Scientist: This site mixes oily side chains with charged ones, so a binder must cover the grease without stranding a charge. The target is ribosomal RNA large subunit methyltransferase H from Terriglobales.

Target sequence: MTELTLSAIVSKRSRAKSDEFQALTDRYLARAAHYMPAQALNFESEDALSAWIAKAPGRAAAHAILFDPRGKTLTSDEFAHTLGRLRDDGAQRIVFAIGPADGWSDQARTRAAALVSFGRITLPHELARVVAAEQIYRALTILAGHPYHLGH

Starting minibinder, 67 residues: SEYTPEEQAAFVKAAQKQIKELRKRAAKHKGHKILLKEILRVMDEVASKSRELYNALKRIAEKLLAE

Predicted complex (target, then binder):
């Protein structure tokens, strides 16, 4: 059973929070959870994320899909295909990660299973989380044959 | 329900006009300037990708502009 994690690199000193963006993120992740176990989990640094990716007693390391402006711009079908191939290949854990404000390090980019772009601009992390959560849900509806992506 | 390519193109064109109007209102608004700018930028990015997300963000922008 594949588990999904939506994560972001978030500074401890960040004071900006939006209850409305968090509510949207939670709503899309709750919808996604009807198809596949899904959670949100944030990290203080790339090192913390890397440690979490590697550390899973009794389970393989997580497959990391990084959101990165330099990544591939995928259609919703292509994004769904990427997720579906990992699931069908037996991935135990997949993490979708939003990078720090300064972007991902080269090391993180090299180690990732995939780099995916929302466009060539960097989004604030709260907004990026909302977009990512919606795109994950949309991908799962495509894989399940649900018509959400056709009219929404 | 399904949308034709023409209906989707019409939605995106309408969204571009709505975003332009909201940007004018945001420039005159005394609060939330940075947040409104970022919401409108995301709306522009997702208009061709998700109507539901676009509309949810639009509602948030309109709520902030009403404050």
């Amino acid at each position: 059973m594949t588990e999904l994690t939506l994560s972001a690199i978030v500074s401890k000193r960040s004071r900006a929070k939006s209850d409305e963006f968090q509510a949207l993120t939670d709503r899309y992740l709750a919808r996604a959870a009807h198809y596949m176990p899904a959670q949100a989990l944030n990290f203080e640094s790339e090192d913390a994320l890397s440690a979490w990716i590697a550390k899973a007693p009794g389970r393989a390391a997580a497959h990391a899909i990084l959101f990165d402006p330099r990544g591939k711009t995928l259609t919703s079908d292509e994004f769904a295909h990427t997720l579906g191939r990992l699931r069908d290949d037996g991935a135990q854990r997949i993490v979708f990660a939003i990078g720090p404000a300064d972007g991902w390090s080269d090391q993180a980019r090299t180690r990732a299973a995939a780099l995916v772009s929302f466009g060539r601009i960097t989004l604030p992390h709260e907004l990026a989380r909302v977009v990512a959560a919606e795109q994950i849900y949309r991908a799962l509806t495509i894989l399940a044959g649900h018509p959400y992506h056709l009219g929404h | 329900s399904e949308y034709t390519p023409e209906e989707q193109a019409a939605f995106v064109k309408a969204a571009q006009k709505q975003i332009k109007e909201l940007r004018k209102r945001a420039a005159k608004h005394k609060g939330h300037k940075i947040l409104l700018k970022e919401i409108l930028r995301v709306m522009d990015e997702v208009a061709s990708k998700s109507r539901e997300l676009y509309n949810a963000l639009k509602r948030i922008a309109e709520k902030l502009l009403a404050e």

Colleague: All structures and outcomes here come from computation, not experiment.

Scientist: The first trial is R41Y/L57D. Binder R41 rests on target I121, while L57 grazes target F21, L24 and L127. Does binding go down?

Colleague: Yes, it is predicted to fall, and no reliable pose emerges. Aspartate may suit those oily neighbours poorly, but either mutation could be responsible.

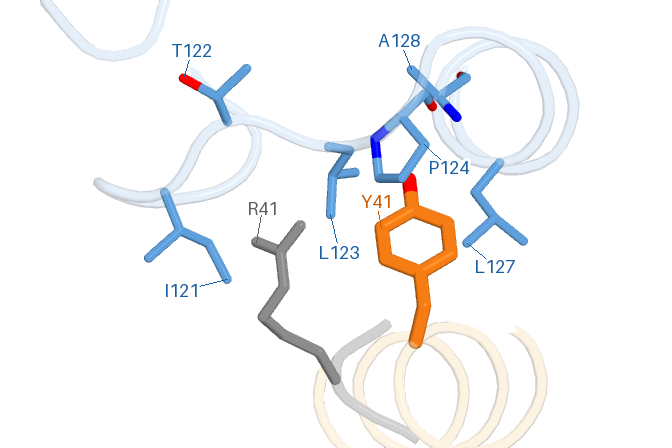
R41Y overlaid on the earlier pose near target I121 and L123, with the old side chain gray, the new orange and target residues blue. These views use one predicted model apiece and draw its polar contacts as dashes; some don't hold up in repeat predictions, and the text doesn't count them.

Scientist: Binder Y3 lies against target G151. Does Y3L/L57P bind more poorly than the starting design?

Colleague: Yes, in the prediction, again without a trustworthy pose. Proline could disrupt the binder's third helix, though its effect isn't isolated.

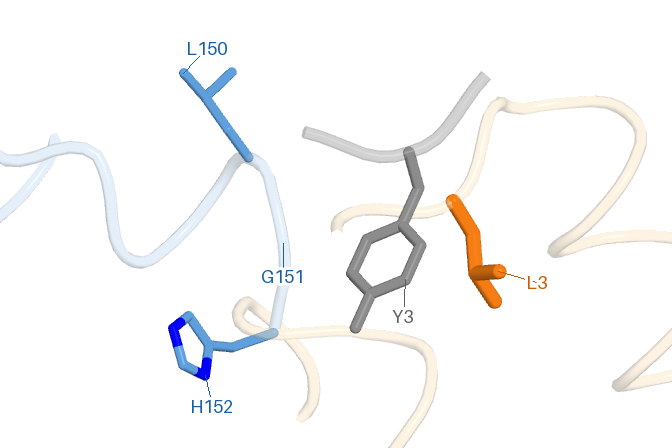
Y3L overlaid on the earlier pose near target L150, G151 and H152.

Scientist: Binder K49 hydrogen-bonds to the backbone of target F118. Is K49R favourable?

Colleague: Yes, predicted binding improves greatly, making this the current lead. R49 forms a salt bridge with target E134, lies against Q135 and R138, and makes a backbone hydrogen bond with R138. Arginine's reach and broad charged tip probably secure the bridge, outweighing R138's like charge.

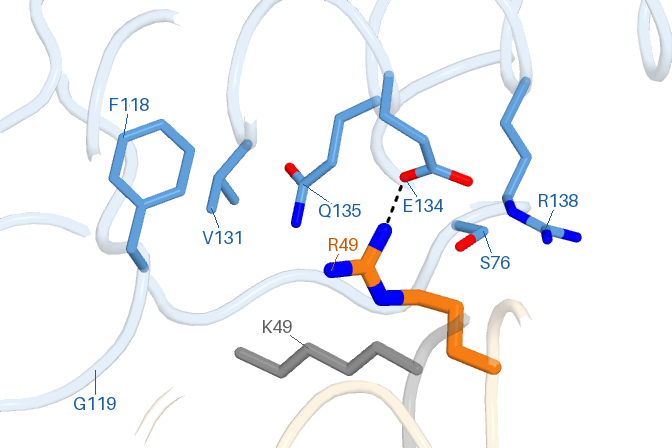
K49R with target F118, E134, Q135 and R138.

Scientist: Does R49Y, replacing that partner of target E134, reduce affinity?

Colleague: Yes, predicted affinity drops sharply. Tyrosine still contacts target Q135 and R138, hydrogen-bonding to both, but the salt bridge is gone. Neutral contacts apparently can't replace it.

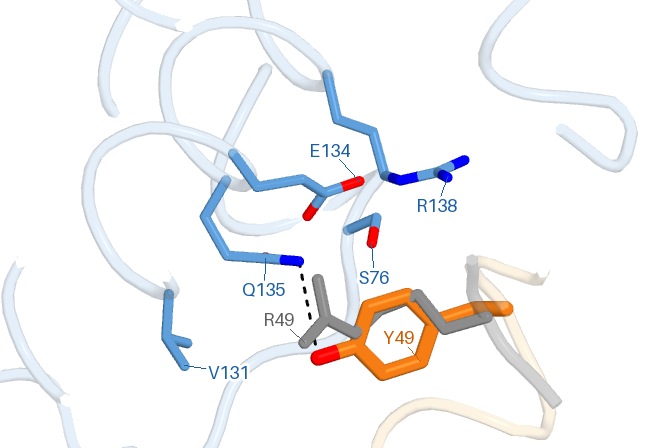
R49Y with target E134, Q135 and R138.

Scientist: Tell me if R41N/R49Y, changing the residues against target I121 and E134, compromises binding.

Colleague: Yes, modelled binding is badly compromised. N41 finds no lasting partner, Y49 keeps only its backbone hydrogen bond with target R138, and neighbouring contacts reshuffle. The missing bridge is again a likely cause.

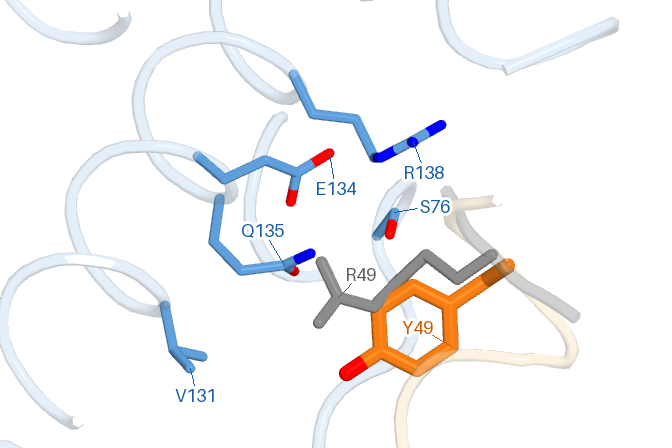
R49Y with target E134, Q135 and R138.

Scientist: Binder L53 sits against target E134. Does the L53F variant hold on as well?

Colleague: Yes, and it is predicted to hold better, becoming the current lead. The ring touches target L24, Y28, V130, V131 and E134, probably filling a largely hydrophobic hollow more fully. Binder L35 also gains target P124, although binder E52 loses its hydrogen bond to target Y28.

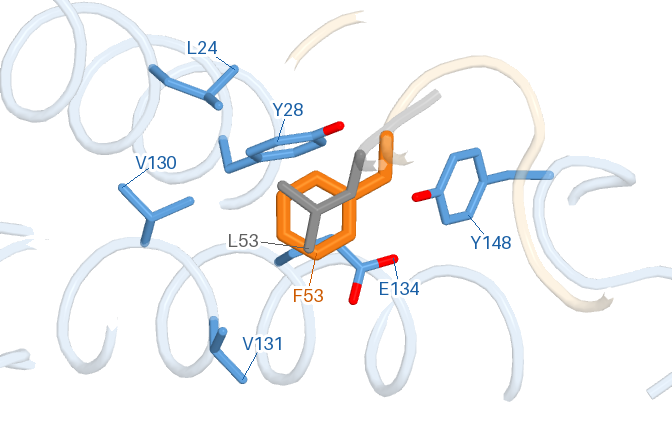
L53F with target L24, Y28, V130, V131 and E134.

Scientist: Binder E45 has no consistent target contact. After E45L, does binding go down?

Colleague: Yes, steeply in the prediction. Leucine finds no partner either, and the pose shifts. The contacts don't explain the loss.

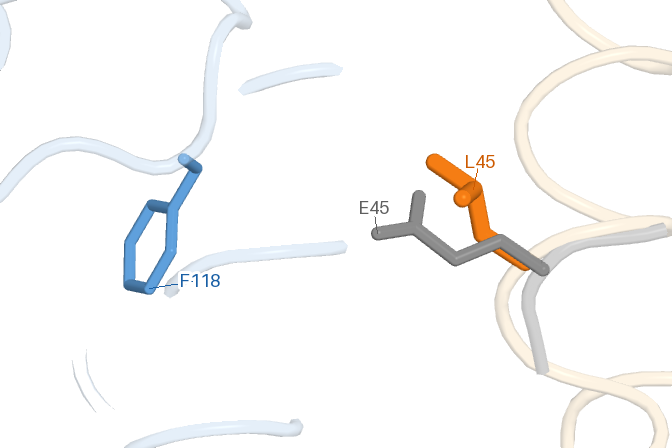
E45L near target F118.

Scientist: Binder E52 forms a salt bridge with target R31. Does E52D bind more poorly than the current lead?

Colleague: Yes, far more poorly, as modelled. D52 makes no stable contact, the pose shifts, and binder F53 loses target L24. Being one carbon shorter probably makes the charge harder to place.

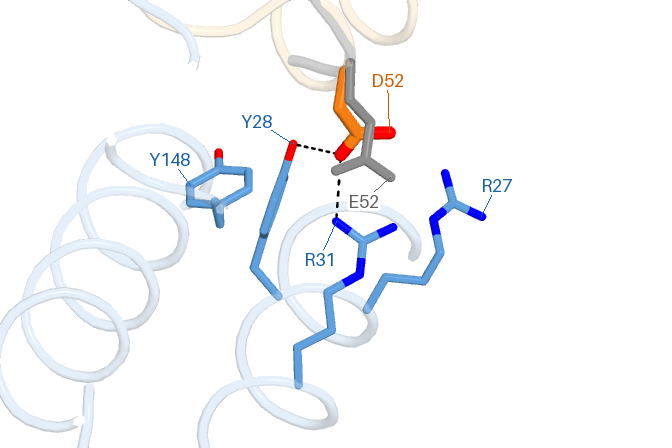
E52D with target R27, Y28, R31 and Y148.

Scientist: Binder V42 nestles against target L123 and L127. Is V42A favourable?

Colleague: No, it is predicted to be very unfavourable. Alanine only brushes those leucines, and the binder sits differently. Valine's branches likely supply needed hydrophobic bulk.

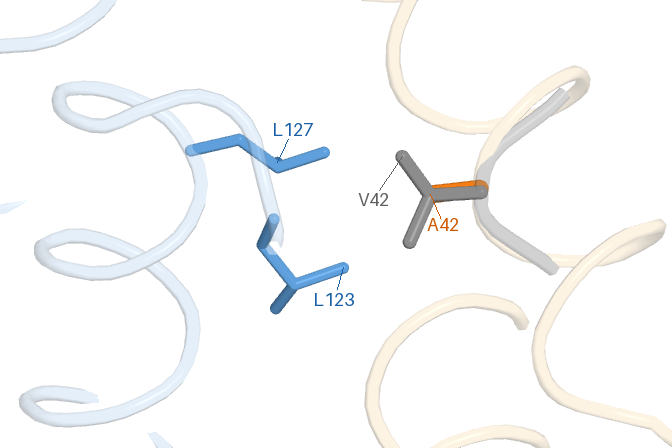
V42A near target L123 and L127, with the old binder overlaid on the new pose.

Scientist: Binder L57 only skims target L24 and L127. Does L57V reduce affinity?

Colleague: Yes, computed affinity falls a long way. Valine grazes only L24; binder V42 gains target V131, while F53 loses target L24. Leucine may support the surrounding packing and favour the helix, which would also fit the aspartate and proline variants.

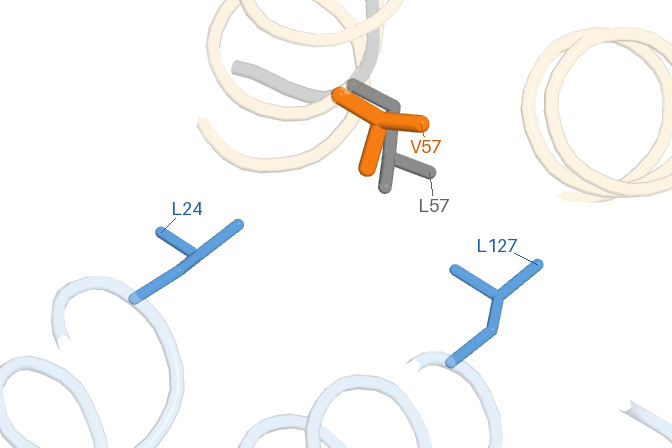
L57V with target L24 and L127.

Scientist: Binder E2 grazes target P147 and L150, and E52 pairs with target R31. Tell me if E2L/E52D compromises binding.

Colleague: Yes, severely, by prediction. In a different pose, L2 has no regular partner and D52 merely brushes target L74, T75 and S76. E52D alone does much harm, so E2L's share is unclear.

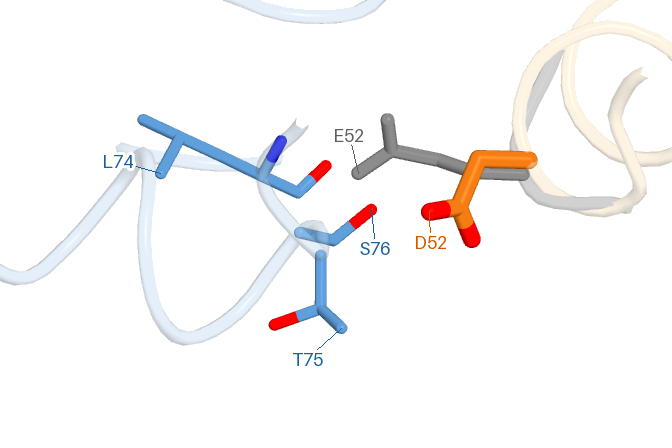
E52D near target L74, T75 and S76, with the old binder overlaid on the new pose.

Scientist: E45L/E52D changes the unpartnered glutamate and the one bridging to target R31. Does it hold on as well as the current lead?

Colleague: No, it is expected to hold far less well. L45 remains unpartnered, yet D52 bridges to target R31 and hydrogen-bonds to Y28, and binder R51 gains target H152. So aspartate can reach, and these contacts don't explain the loss. Each mutation also fares badly alone.

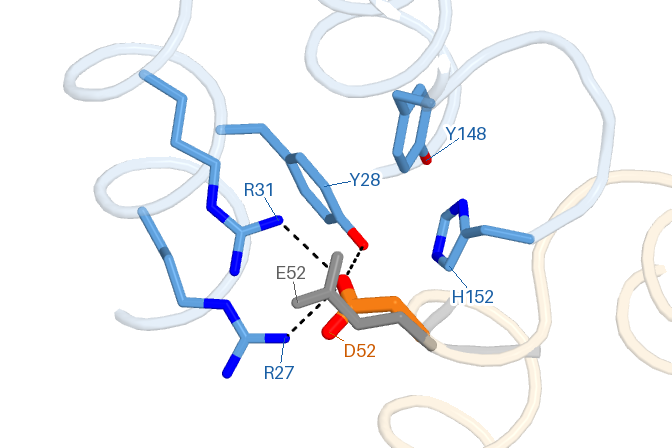
E52D with target Y28, R31 and H152.

Scientist: Binder L35 touches target F21 and P124, and I60 touches target E20 and F21. After L35V/I60L, does binding go down?

Colleague: No, predicted binding rises, and this becomes the current lead. Both positions keep their partners. Binder L64 gains target F21 and E52 regains its hydrogen bond to target Y28. Meanwhile, binder V42 loses target L127, F53 loses target L24, and R49 loses its backbone bond with target R138. The fit around F21 may improve, but neither mutation earns separate credit.

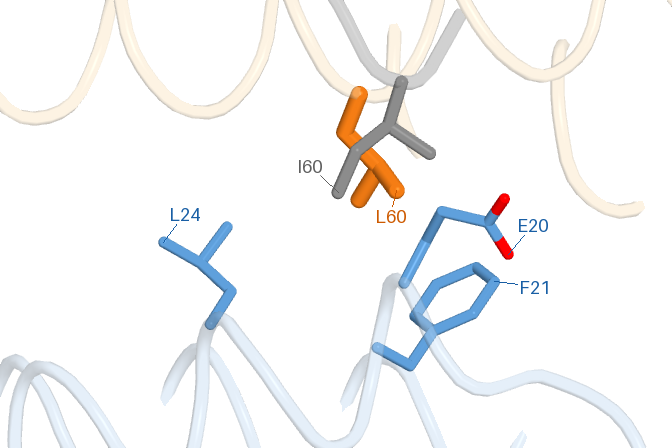
I60L with target E20, F21 and L24.

Scientist: Binder E52 now engages target R27, R31, Y28, Y148 and H152, while L60 lies against target E20 and F21. Does E52D/L60I bind more poorly than the current lead?

Colleague: Yes, much more poorly in the model. The binder docks differently, with D52 grazing target F118 and I60 against target V130, V131 and E134. Losing glutamate's network is a plausible cause, so this says little about position 60.

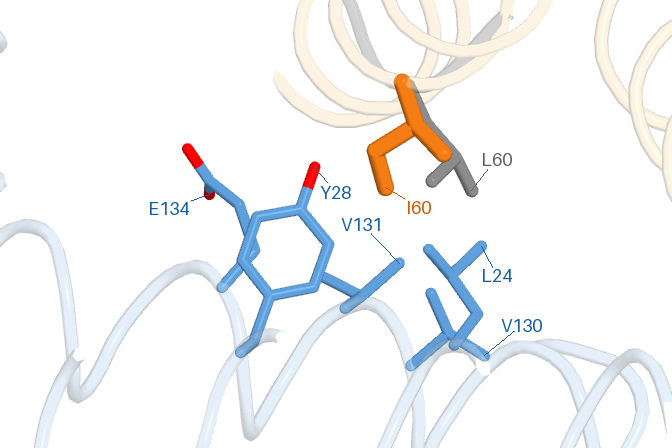
L60I near target V130, V131 and E134, with the old binder overlaid on the new pose.

Scientist: Binder F53 contacts target Y28, V130, V131 and E134. Is F53L favourable?

Colleague: No, the prediction is unfavourable. The pose changes, putting leucine against target F118, I121 and L123. The larger ring probably helps seat the binder.

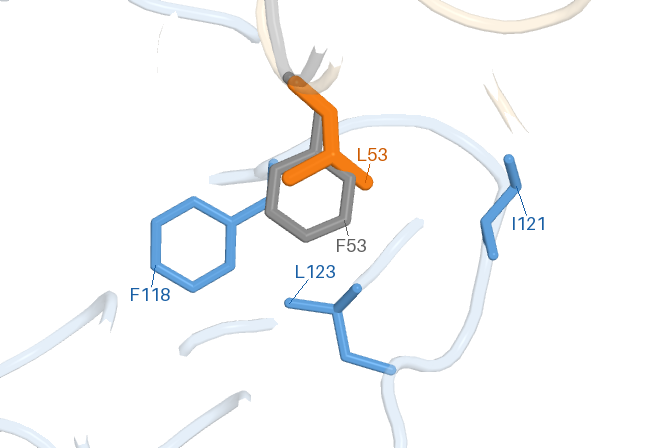
F53L near target F118, I121 and L123, with the old binder overlaid on the new pose.

Scientist: In the current lead, E2 brushes target H152 and E52 bridges to target R27 and R31. Does E2L/E52D reduce affinity here?

Colleague: Yes, predicted affinity is lower. The binder adopts another pose, with L2 unpartnered and D52 just grazing target T75. The lost polar network likely contributes.

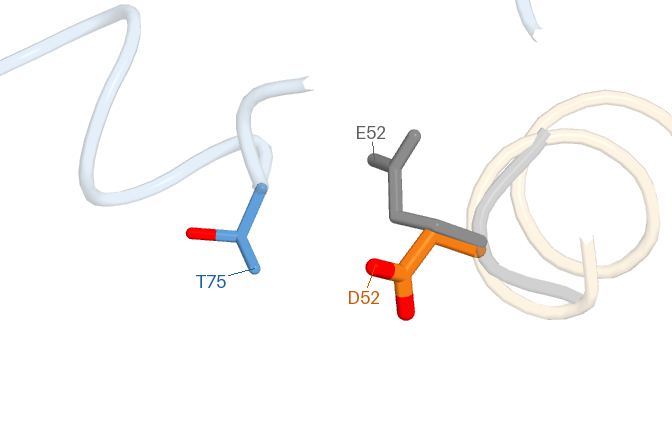
E52D near target T75, with the old binder overlaid on the new pose.

Scientist: Which design is best overall?

Colleague: The one carrying L35V/K49R/L53F/I60L. Its interface is modelled with confidence, and it is predicted to bind far better than the start.

Final sequence: SEYTPEEQAAFVKAAQKQIKELRKRAAKHKGHKIVLKEILRVMDEVASRSREFYNALKRLAEKLLAE

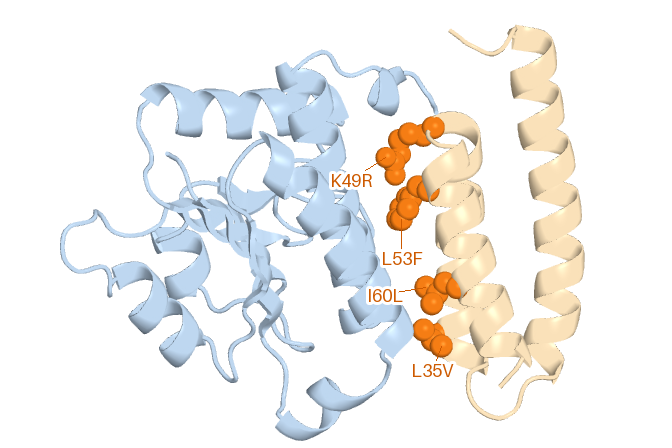
The final complex, target pale blue and binder pale orange, with side chains that differ from the start as orange spheres.

Scientist: What does this target want from a binder?

Colleague: The predictions favour an aromatic ring at binder position 53, against target Y28, V130 and V131, flanked by two charged anchors. Arginine at 49 pairs with target E134. Glutamate at 52 pairs with target R27 and R31 and hydrogen-bonds to Y28, while the binder's backbone bonds to target H152.

They also favour hydrophobic cover for target F21 from binder V35, I39, L60 and L64, with the choices at 35 and 60 supported only as a pair, plus valine's bulk at 42.

Avoid tyrosine at 49, and avoid shrinking 42, 52 or 53. Keep binder E45 and L57 too: they barely meet the target, if at all, yet every variant replacing them is predicted to bind worse.